# Shaping a minibinder against a YhcH/YjgK/YiaL family protein

The target, a YhcH/YjgK/YiaL family protein from Lentisphaerota: MIIDKLEYIRKYQKCFSKLIDVFDFIQSVDLKSLAEGKHQMPDDLGFIGLDRVMARPKDGASLEAHKNYIDIQLPFNAIEIMGWKSVSDCCRVKTPYKEETDIVFYSDDVDFYIPVRPGQFIIFFPEDAHAPIIGSGIIHKAVIKVKI

The starting minibinder, 73 residues long: MRQEIKDIMKSSYNYLMDNGRPDDDIVEIHGYLKDYLIKDEGVSKDIVVSLMEEVAPYLEPEVAEAILAVFRQ

Here is the predicted structure of the unmutated complex.
Amino acid sequence: MIIDKLEYIRKYQKCFSKLIDVFDFIQSVDLKSLAEGKHQMPDDLGFIGLDRVMARPKDGASLEAHKNYIDIQLPFNAIEIMGWKSVSDCCRVKTPYKEETDIVFYSDDVDFYIPVRPGQFIIFFPEDAHAPIIGSGIIHKAVIKVKI
Amino acid sequence: MRQEIKDIMKSSYNYLMDNGRPDDDIVEIHGYLKDYLIKDEGVSKDIVVSLMEEVAPYLEPEVAEAILAVFRQ
């Protein structure tokens, strides 16, 4: 798991082979100006979702993980709180992994919560279980799914 | 304002569907949205219900029925 200011994102581009091209792409577009919905990235890099979603309380947020995508998440307008736990420490499956949605849910307790601010990004790898969209009010955010 | 609220209802649904959330989570998140619109934005319950009824055809029917059941409480 990596959190930093968006201006420093290129420090992390060697963490996965596609990240150079993904960061080139997201730098070339104005993410905040993209239409709401799903946008494909070129060269089988993955996709970008631009959405507004109602936040939830901590008690309503289960840990989730992905196997086939790296998640890069950027809130634009509000602090989004995200729970974190290593998948290696998760032992209570709530919903079994489904290939068609690339998601598993765990009922394990969150290890710690991370406030992600506008102008920051967070990267979740497959080893990072996370509980997103915690906060208050409407969160306007990008979710970048990088295909592994 | 009315169209903005409908857009948020649709965008929240699309986010949750695209991120593989189960139907119960989708219903729960829209319940929080209803409470937010009423309590924090001062929108009347009748208007919030009416707007969700206008959005319902764009959603999976079973999910829309569950959301409306929560909204009408």

The site combines strands and loops of the target. Binder helix 1 lies along target D51 to M54, the following loop reaches target E64 and F105, and helix 2 covers target M54, R56, P57 and I138. Every structure and binding outcome here is computed rather than measured. Each variant is compared with the parent, the best design up to that point.

## 1. Positions 21 and 36

The substitutions are R to E at position 21 and Y to H at position 36. Binder R21 pairs with target E64 and touches F105, close to the like-charged R56. Binder Y36 rests on target M54, G137 and I138.

The predicted interaction loses much of its strength, and no reliable pose emerges. A glutamate facing target E64, a smaller and more polar ring at 36, or both could be responsible.

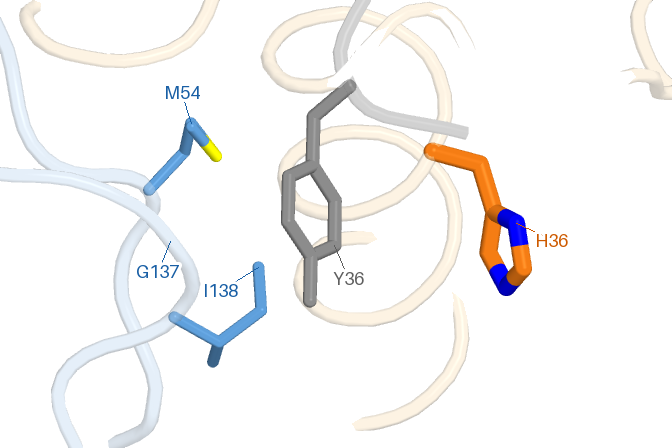
Y to H at position 36, laid onto the parent's pose near target M54, G137 and I138, with the old side chain gray, the new one orange and target residues blue. The close-ups each come from a single predicted structure, whose polar contacts are dashed; a bond that most other predictions lack is treated as absent in the text.

## 2. Positions 12 and 25

This variant has S to T at position 12 and D to E at position 25. Binder S12 touches target V53 and hydrogen-bonds to the backbone of R52 and M54. Binder D25 only grazes target R56.

With this pair, the binder is predicted to bind better, and it becomes the parent. Binder T12 keeps the V53 contact, the M54 bond and the main-chain bond to R52. The longer E25 forms a salt bridge with target R56, a plausible source of the gain, although the substitutions are not tested separately.

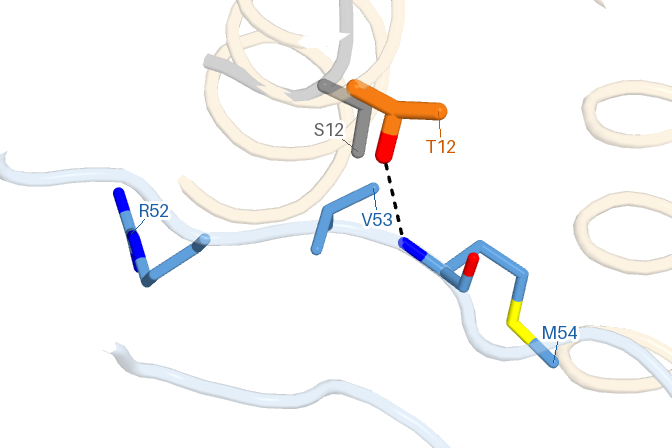
S to T at position 12, with target R52, V53 and M54.

## 3. Positions 4 and 11

Next come E to W at position 4 and S to H at position 11. Binder E4 brushes target R52, while S11 lies against that residue and hydrogen-bonds to its backbone.

Together they are a large predicted setback. Binder W4 finds no lasting contact. Binder H11 bonds to target E36 and still touches R52, but the backbone bond is gone. A small hydroxyl may fit this spot better than a ring, though W4 could share the blame.

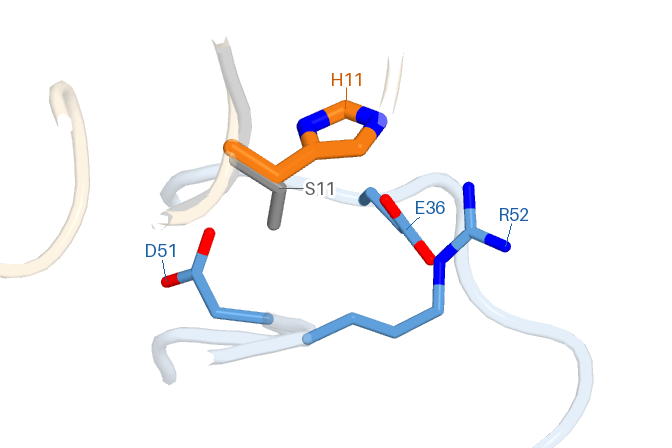
S to H at position 11, with target E36, D51 and R52.

## 4. Positions 16 and 32

The substitutions are L to R at position 16 and Y to V at position 32. Binder L16 hardly reaches target I133, whereas Y32 spreads over target M54, R56 and P57.

The modelled interaction is weaker than the parent's. Binder R16 has no steady partner, and V32 reaches only target M54. Binder T12 and Y36 also lose contacts. Valine may be too short to cover this loop, but its effect cannot be separated from that of R16.

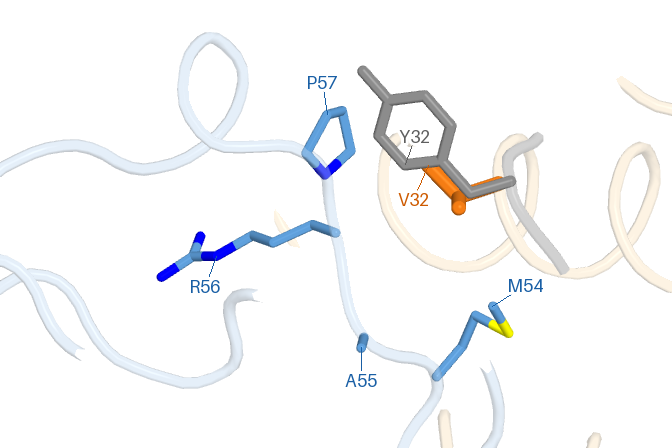
Y to V at position 32, with target M54, A55, R56 and P57.

## 5. Position 21

Here the only substitution is R to Y at position 21. Binder R21 contacts target E64 and F105 while holding its positive charge near R56.

Given tyrosine, the binder is expected to bind better, and this variant becomes the parent. Binder Y21 stays against target F105 and hydrogen-bonds to both R56 and E64. A neutral hydroxyl can donate and accept hydrogen bonds, so it probably suits these oppositely charged neighbors without repelling either.

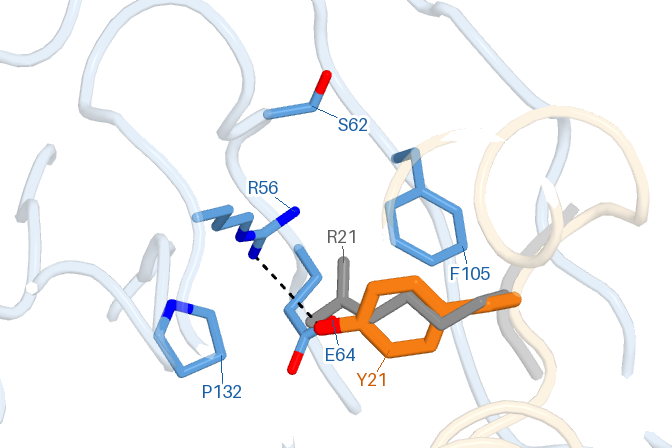
R to Y at position 21, with target R56, S62, E64, F105 and P132.

## 6. Position 66

This variant carries A to K at position 66, in helix 4, where the alanine has no steady contact with the target.

The substitution is predicted to be roughly neutral, and the parent stays. The lysine also makes no lasting contact, which probably explains its small effect. Binder I29 picks up a contact with target R56 without evident benefit.

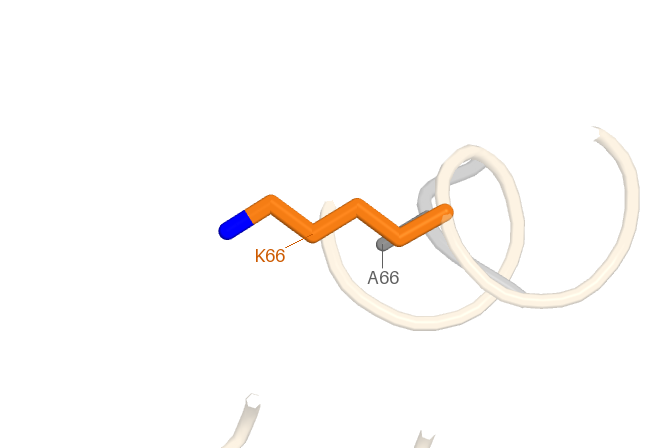
A to K at position 66, with no target residue close enough to be drawn.

## 7. Positions 7, 11, 22 and 25

The variant combines D to E at position 7, S to K at position 11, P to F at position 22 and E to L at position 25. Binder D7 skims target R52, and S11 bonds to its backbone. Binder P22 rests on target F105, and in this parent E25 forms salt bridges with target R56 and K94.

The computed interaction is far weaker, with no dependable pose. Leucine cannot form salt bridges, and lysine puts a positive charge beside target R52. Either could hurt, but no single cause is isolated.

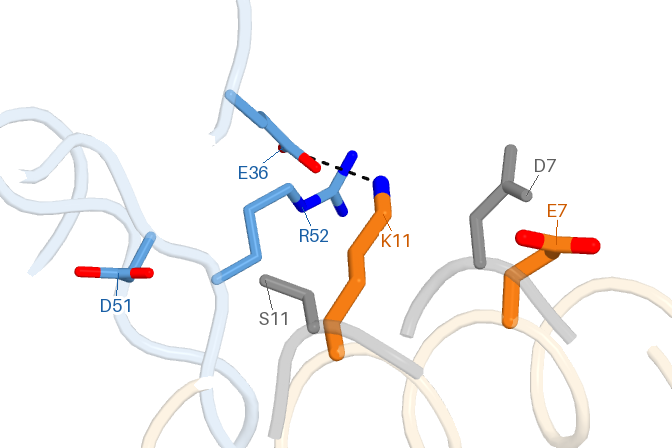
S to K at position 11 and D to E at position 7, with target E36, D51 and R52.

## 8. Positions 11 and 33

The substitutions are S to E at position 11 and L to W at position 33. Binder S11 bonds to the backbone of target R52, and L33 sits against target M54.

So altered, the binder is predicted to bind much worse. Binder E11 pairs with target R52 but lies near the like-charged E36, and W33 reaches target I138 as well as M54. Binder T12 loses its main-chain bond to target R52, and Y21 its bond to R56. The new side chains seem to shift the binder, trading established hydrogen bonds for other contacts.

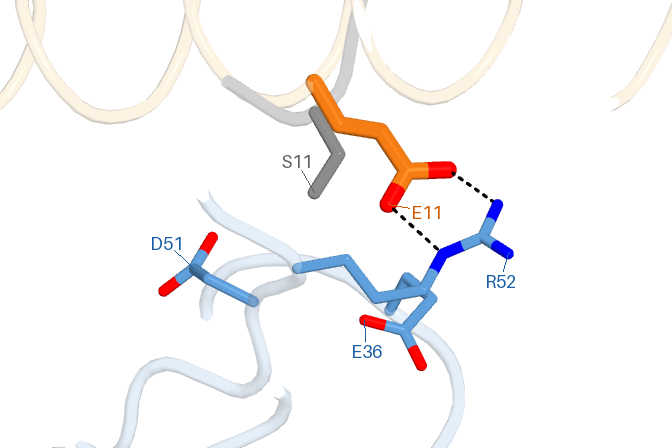
S to E at position 11, with target E36, D51 and R52.

## 9. Positions 19, 22, 32 and 33

This variant has N to Q at position 19, P to M at position 22, Y to R at position 32 and L to F at position 33. Binder N19 grazes target I103 and K145, and P22 touches F105. Binder Y32 covers target M54, R56 and P57, with L33 also on M54.

The set is a severe predicted setback and yields no trustworthy pose. An arginine beside target R56 is one suspect, but the other substitutions may contribute.

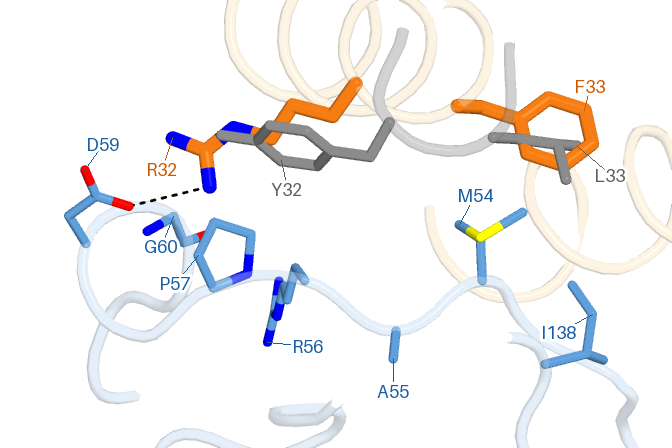
Y to R at position 32 and L to F at position 33, with target M54, A55, R56, P57, D59, G60 and I138.

## 10. Positions 19 and 27

The substitutions are N to H at position 19 and V to A at position 27. Binder N19 lies just within reach of target I103 and K145, and V27 has no steady partner.

The modelled interaction keeps about the strength of the parent, which is retained. Binder H19 settles against target V143, while A27 makes no lasting contact. The added packing appears to be worth little, unless A27 offsets it.

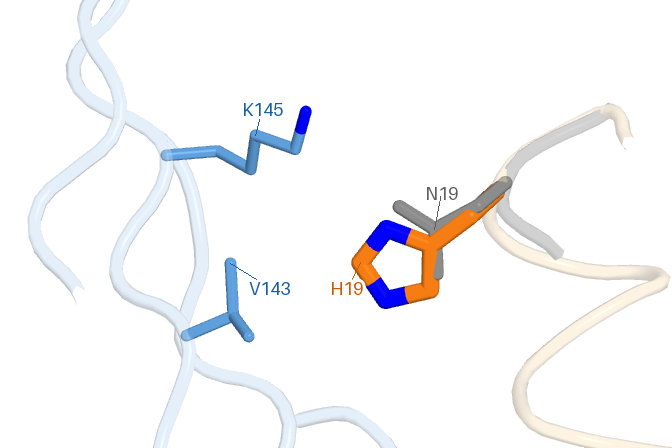
N to H at position 19, with target V143 and K145.

## 11. Positions 32 and 36

Here the substitutions are Y to I at position 32 and Y to M at position 36. The binder's tyrosines flank target M54, with Y32 extending to R56 and P57, and Y36 to G137 and I138.

With both replaced, the binder is expected to bind far worse, and its pose is uncertain. The replacements are hydrophobic, so this patch may need the breadth of an aromatic ring at one or both positions.

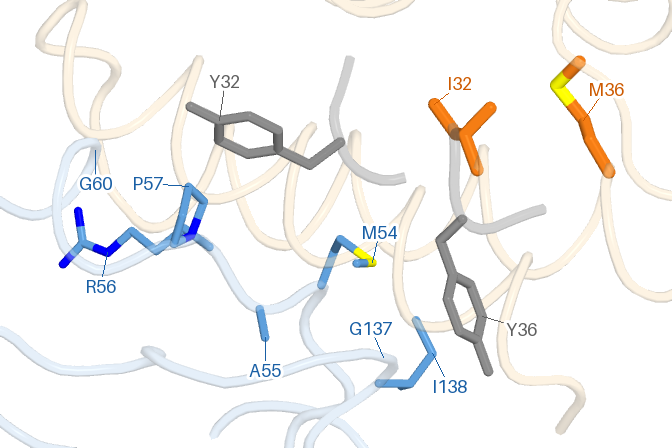
Y to I at position 32 and Y to M at position 36, laid onto the parent's pose near target M54, A55, R56, P57, G60, G137 and I138.

## 12. Position 33

The substitution is L to Y at position 33, where the leucine touches target M54.

This is a predicted setback for binding. Binder Y33 keeps target M54 and reaches I138, but binder Y36 loses its own contact with I138. The ring probably crowds a space already well filled, in keeping with the poor predictions for the variants containing W33 or F33.

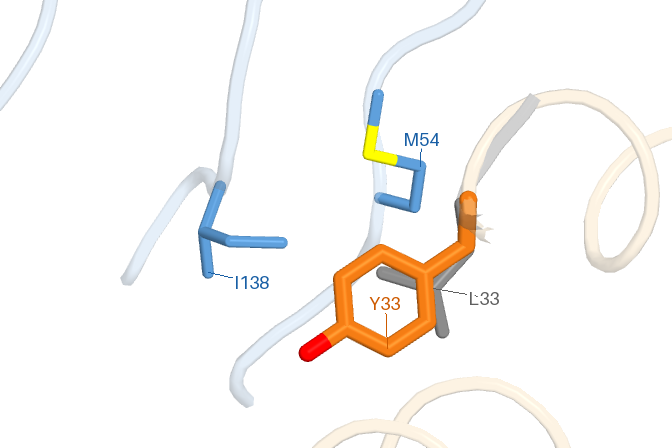
L to Y at position 33, with target M54 and I138.

## 13. Position 8

This variant has I to L at position 8. In the parent, binder I8 rests against target I138.

The computed interaction holds roughly the same strength, so the parent stays. Binder L8 touches both target I138 and R52. The isomers are similar in size and hydrophobicity, and either seems adequate here.

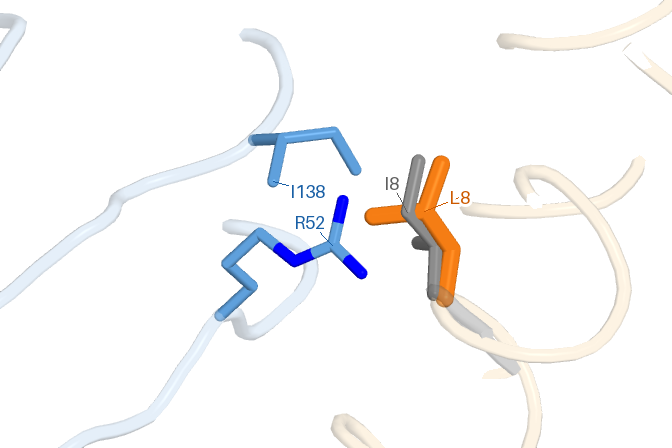
I to L at position 8, with target R52 and I138.

## 14. Position 25

The substitution is E to K at position 25. Binder E25 forms salt bridges with target R56 and K94.

Given lysine, the binder is predicted to bind much worse, and no convincing pose is found. Reversing the charge presumably turns attraction to these basic residues into repulsion. Because the substitution stands alone, the predicted loss belongs to this position.

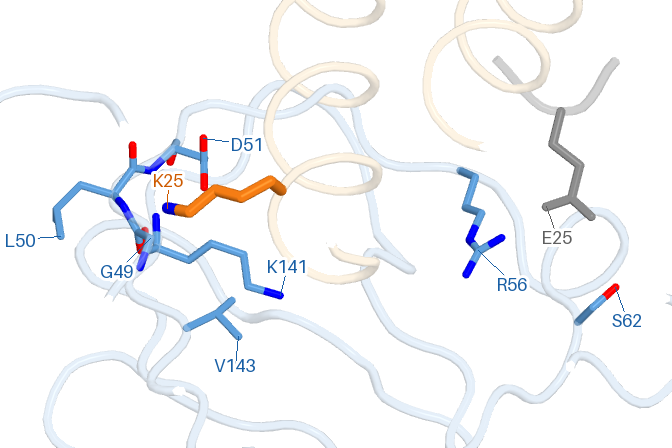
E to K at position 25, laid onto the parent's pose, with target G49, L50, D51, R56, S62, K141 and V143.

## 15. Positions 21 and 25

The variant pairs Y to I at position 21 with E to Y at position 25. Binder Y21 bonds to target R56 and E64 and touches F105, while E25 pairs with target R56 and K94.

The combination is a major predicted setback. Binder I21 retains only target F105. Binder Y25 lies against target K94 and hydrogen-bonds to it, but has no charge to offer. Neither position now holds target R56, suggesting that packing cannot replace this polar network.

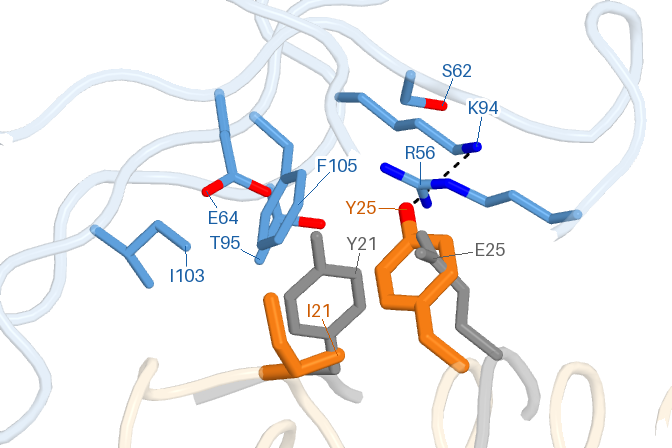
Y to I at position 21 and E to Y at position 25, with target R56, S62, E64, K94, T95, I103 and F105.

## 16. Positions 18, 19, 47 and 58

The substitutions are D to N at position 18, N to H at position 19, I to L at position 47 and Y to E at position 58. Of the old binder residues, only N19 touches the target, lightly, at I103 and K145.

The predicted interaction gains strength, and the variant becomes the parent. Binder H19 meets target V143, N18 brushes T101, and I29 gains contact with R56. Binder L47 and E58, in helix 3, have no steady partners. The H19 and I29 contacts both appeared earlier in neutral variants, so the contacts do not clearly explain the gain.

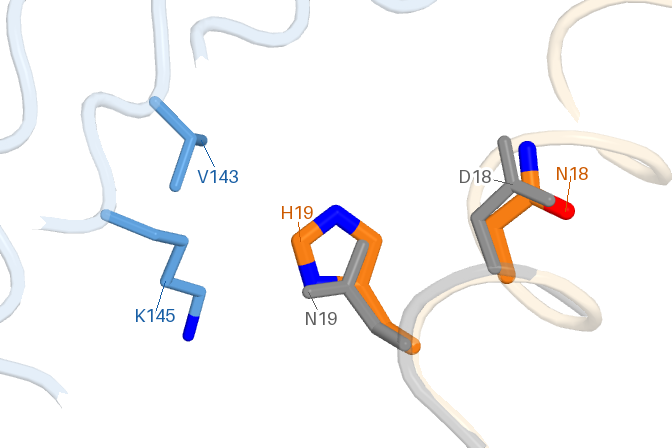
N to H at position 19 and D to N at position 18, with target V143 and K145.

## 17. Position 22

This variant carries P to F at position 22, in the binder loop where the proline rests on target F105.

With phenylalanine, the binder is expected to bind worse. The ring lies on target T95 instead. Binder Y21 gains packing on target R56, but E25 loses its salt bridge to that residue and H19 leaves target V143. Proline's rigidity may help hold these neighbors in place.

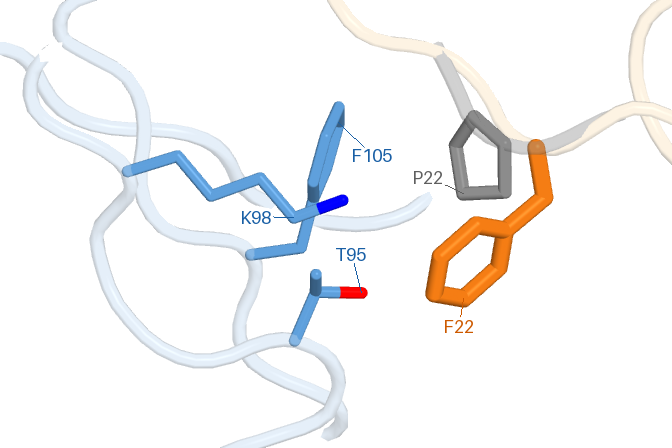
P to F at position 22, with target T95, K98 and F105.

## 18. Positions 4 and 15

The substitutions are E to L at position 4 and Y to W at position 15. Binder E4 grazes target R52. Binder Y15 nestles against target D51, V53 and I133 and hydrogen-bonds to K141.

The pair is a large predicted setback. Binder L4 remains peripheral, and W15 keeps the packing partners but loses the bond to target K141. The missing hydroxyl or the extra bulk is a likely cause, although an effect of L4 is not excluded.

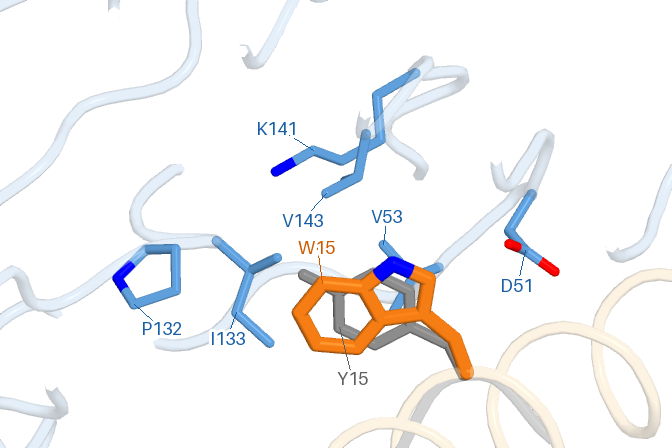
Y to W at position 15, with target D51, V53, P132, I133, K141 and V143.

## 19. Positions 11 and 36

This variant has S to D at position 11 and Y to R at position 36. In this parent, binder S11 hydrogen-bonds to target E36 as well as the backbone of R52. Binder Y36 covers target M54, G137 and I138.

The modelled interaction weakens sharply, leaving no reliable pose. Aspartate would face the acidic target E36, and arginine would bring charge to a nonpolar patch. Either mismatch could explain the result.

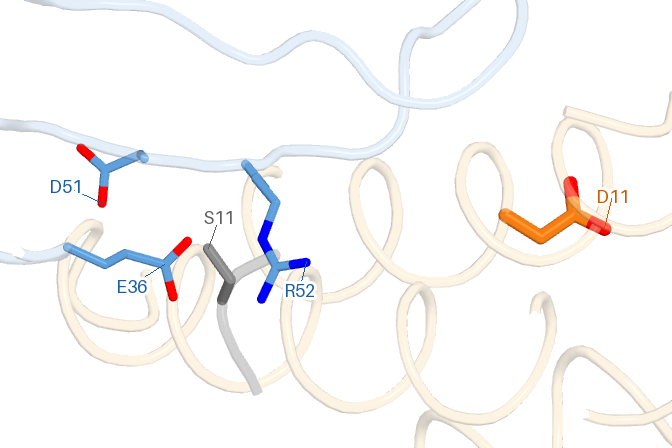
S to D at position 11, laid onto the parent's pose near target E36, D51 and R52.

## The resulting design

The best design overall is variant 16: MRQEIKDIMKSTYNYLMNHGYPDDEIVEIHGYLKDYLIKDEGVSKDLVVSLMEEVAPELEPEVAEAILAVFRQ

It carries T12 and E25 from variant 2, Y21 from variant 5, and its own N18, H19, L47 and E58. It is predicted to bind far better than the starting design, with a confidently modelled interface.

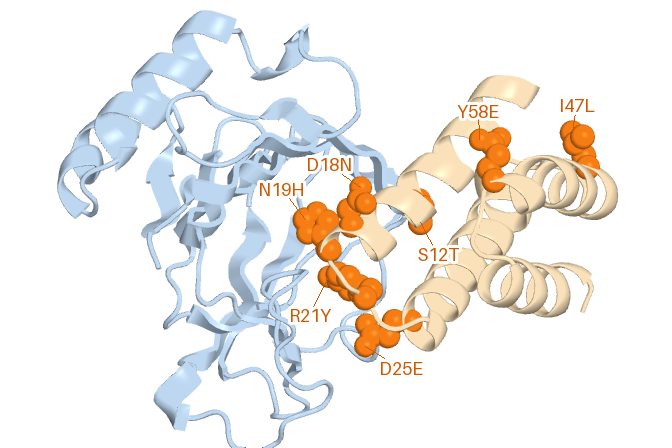
The final complex, with the target pale blue, the binder pale orange and side chains that differ from the start as orange spheres.

## What this target wants from a binder

Around target R56, the predictions favor a polar network: glutamate at binder position 25 to pair with target R56 and K94, and tyrosine at 21 to link target R56 and E64. Proline at 22 is preferred against target F105. Single substitutions support each of these choices.

Along target D51 to M54, the predictions favor small hydroxyl-bearing residues, serine at binder position 11 and threonine at 12, that can bond to the exposed backbone. Tyrosine at 15 adds packing and a bond to target K141. Around target M54, they favor tyrosines at binder positions 32 and 36, with the aliphatic I29 and L33 alongside. Isoleucine or leucine serves at 8, and histidine is accommodated at 19. The preferences at 11, 12, 15, 32 and 36 are less certain because they rest on combined substitutions.

The predictions argue against a positive charge at binder position 25, a bulky ring at 22 or 33 and, more tentatively, large or charged residues at 11 and the loss of the rings at 32 and 36. A new contact seems to offer little when it displaces an established one.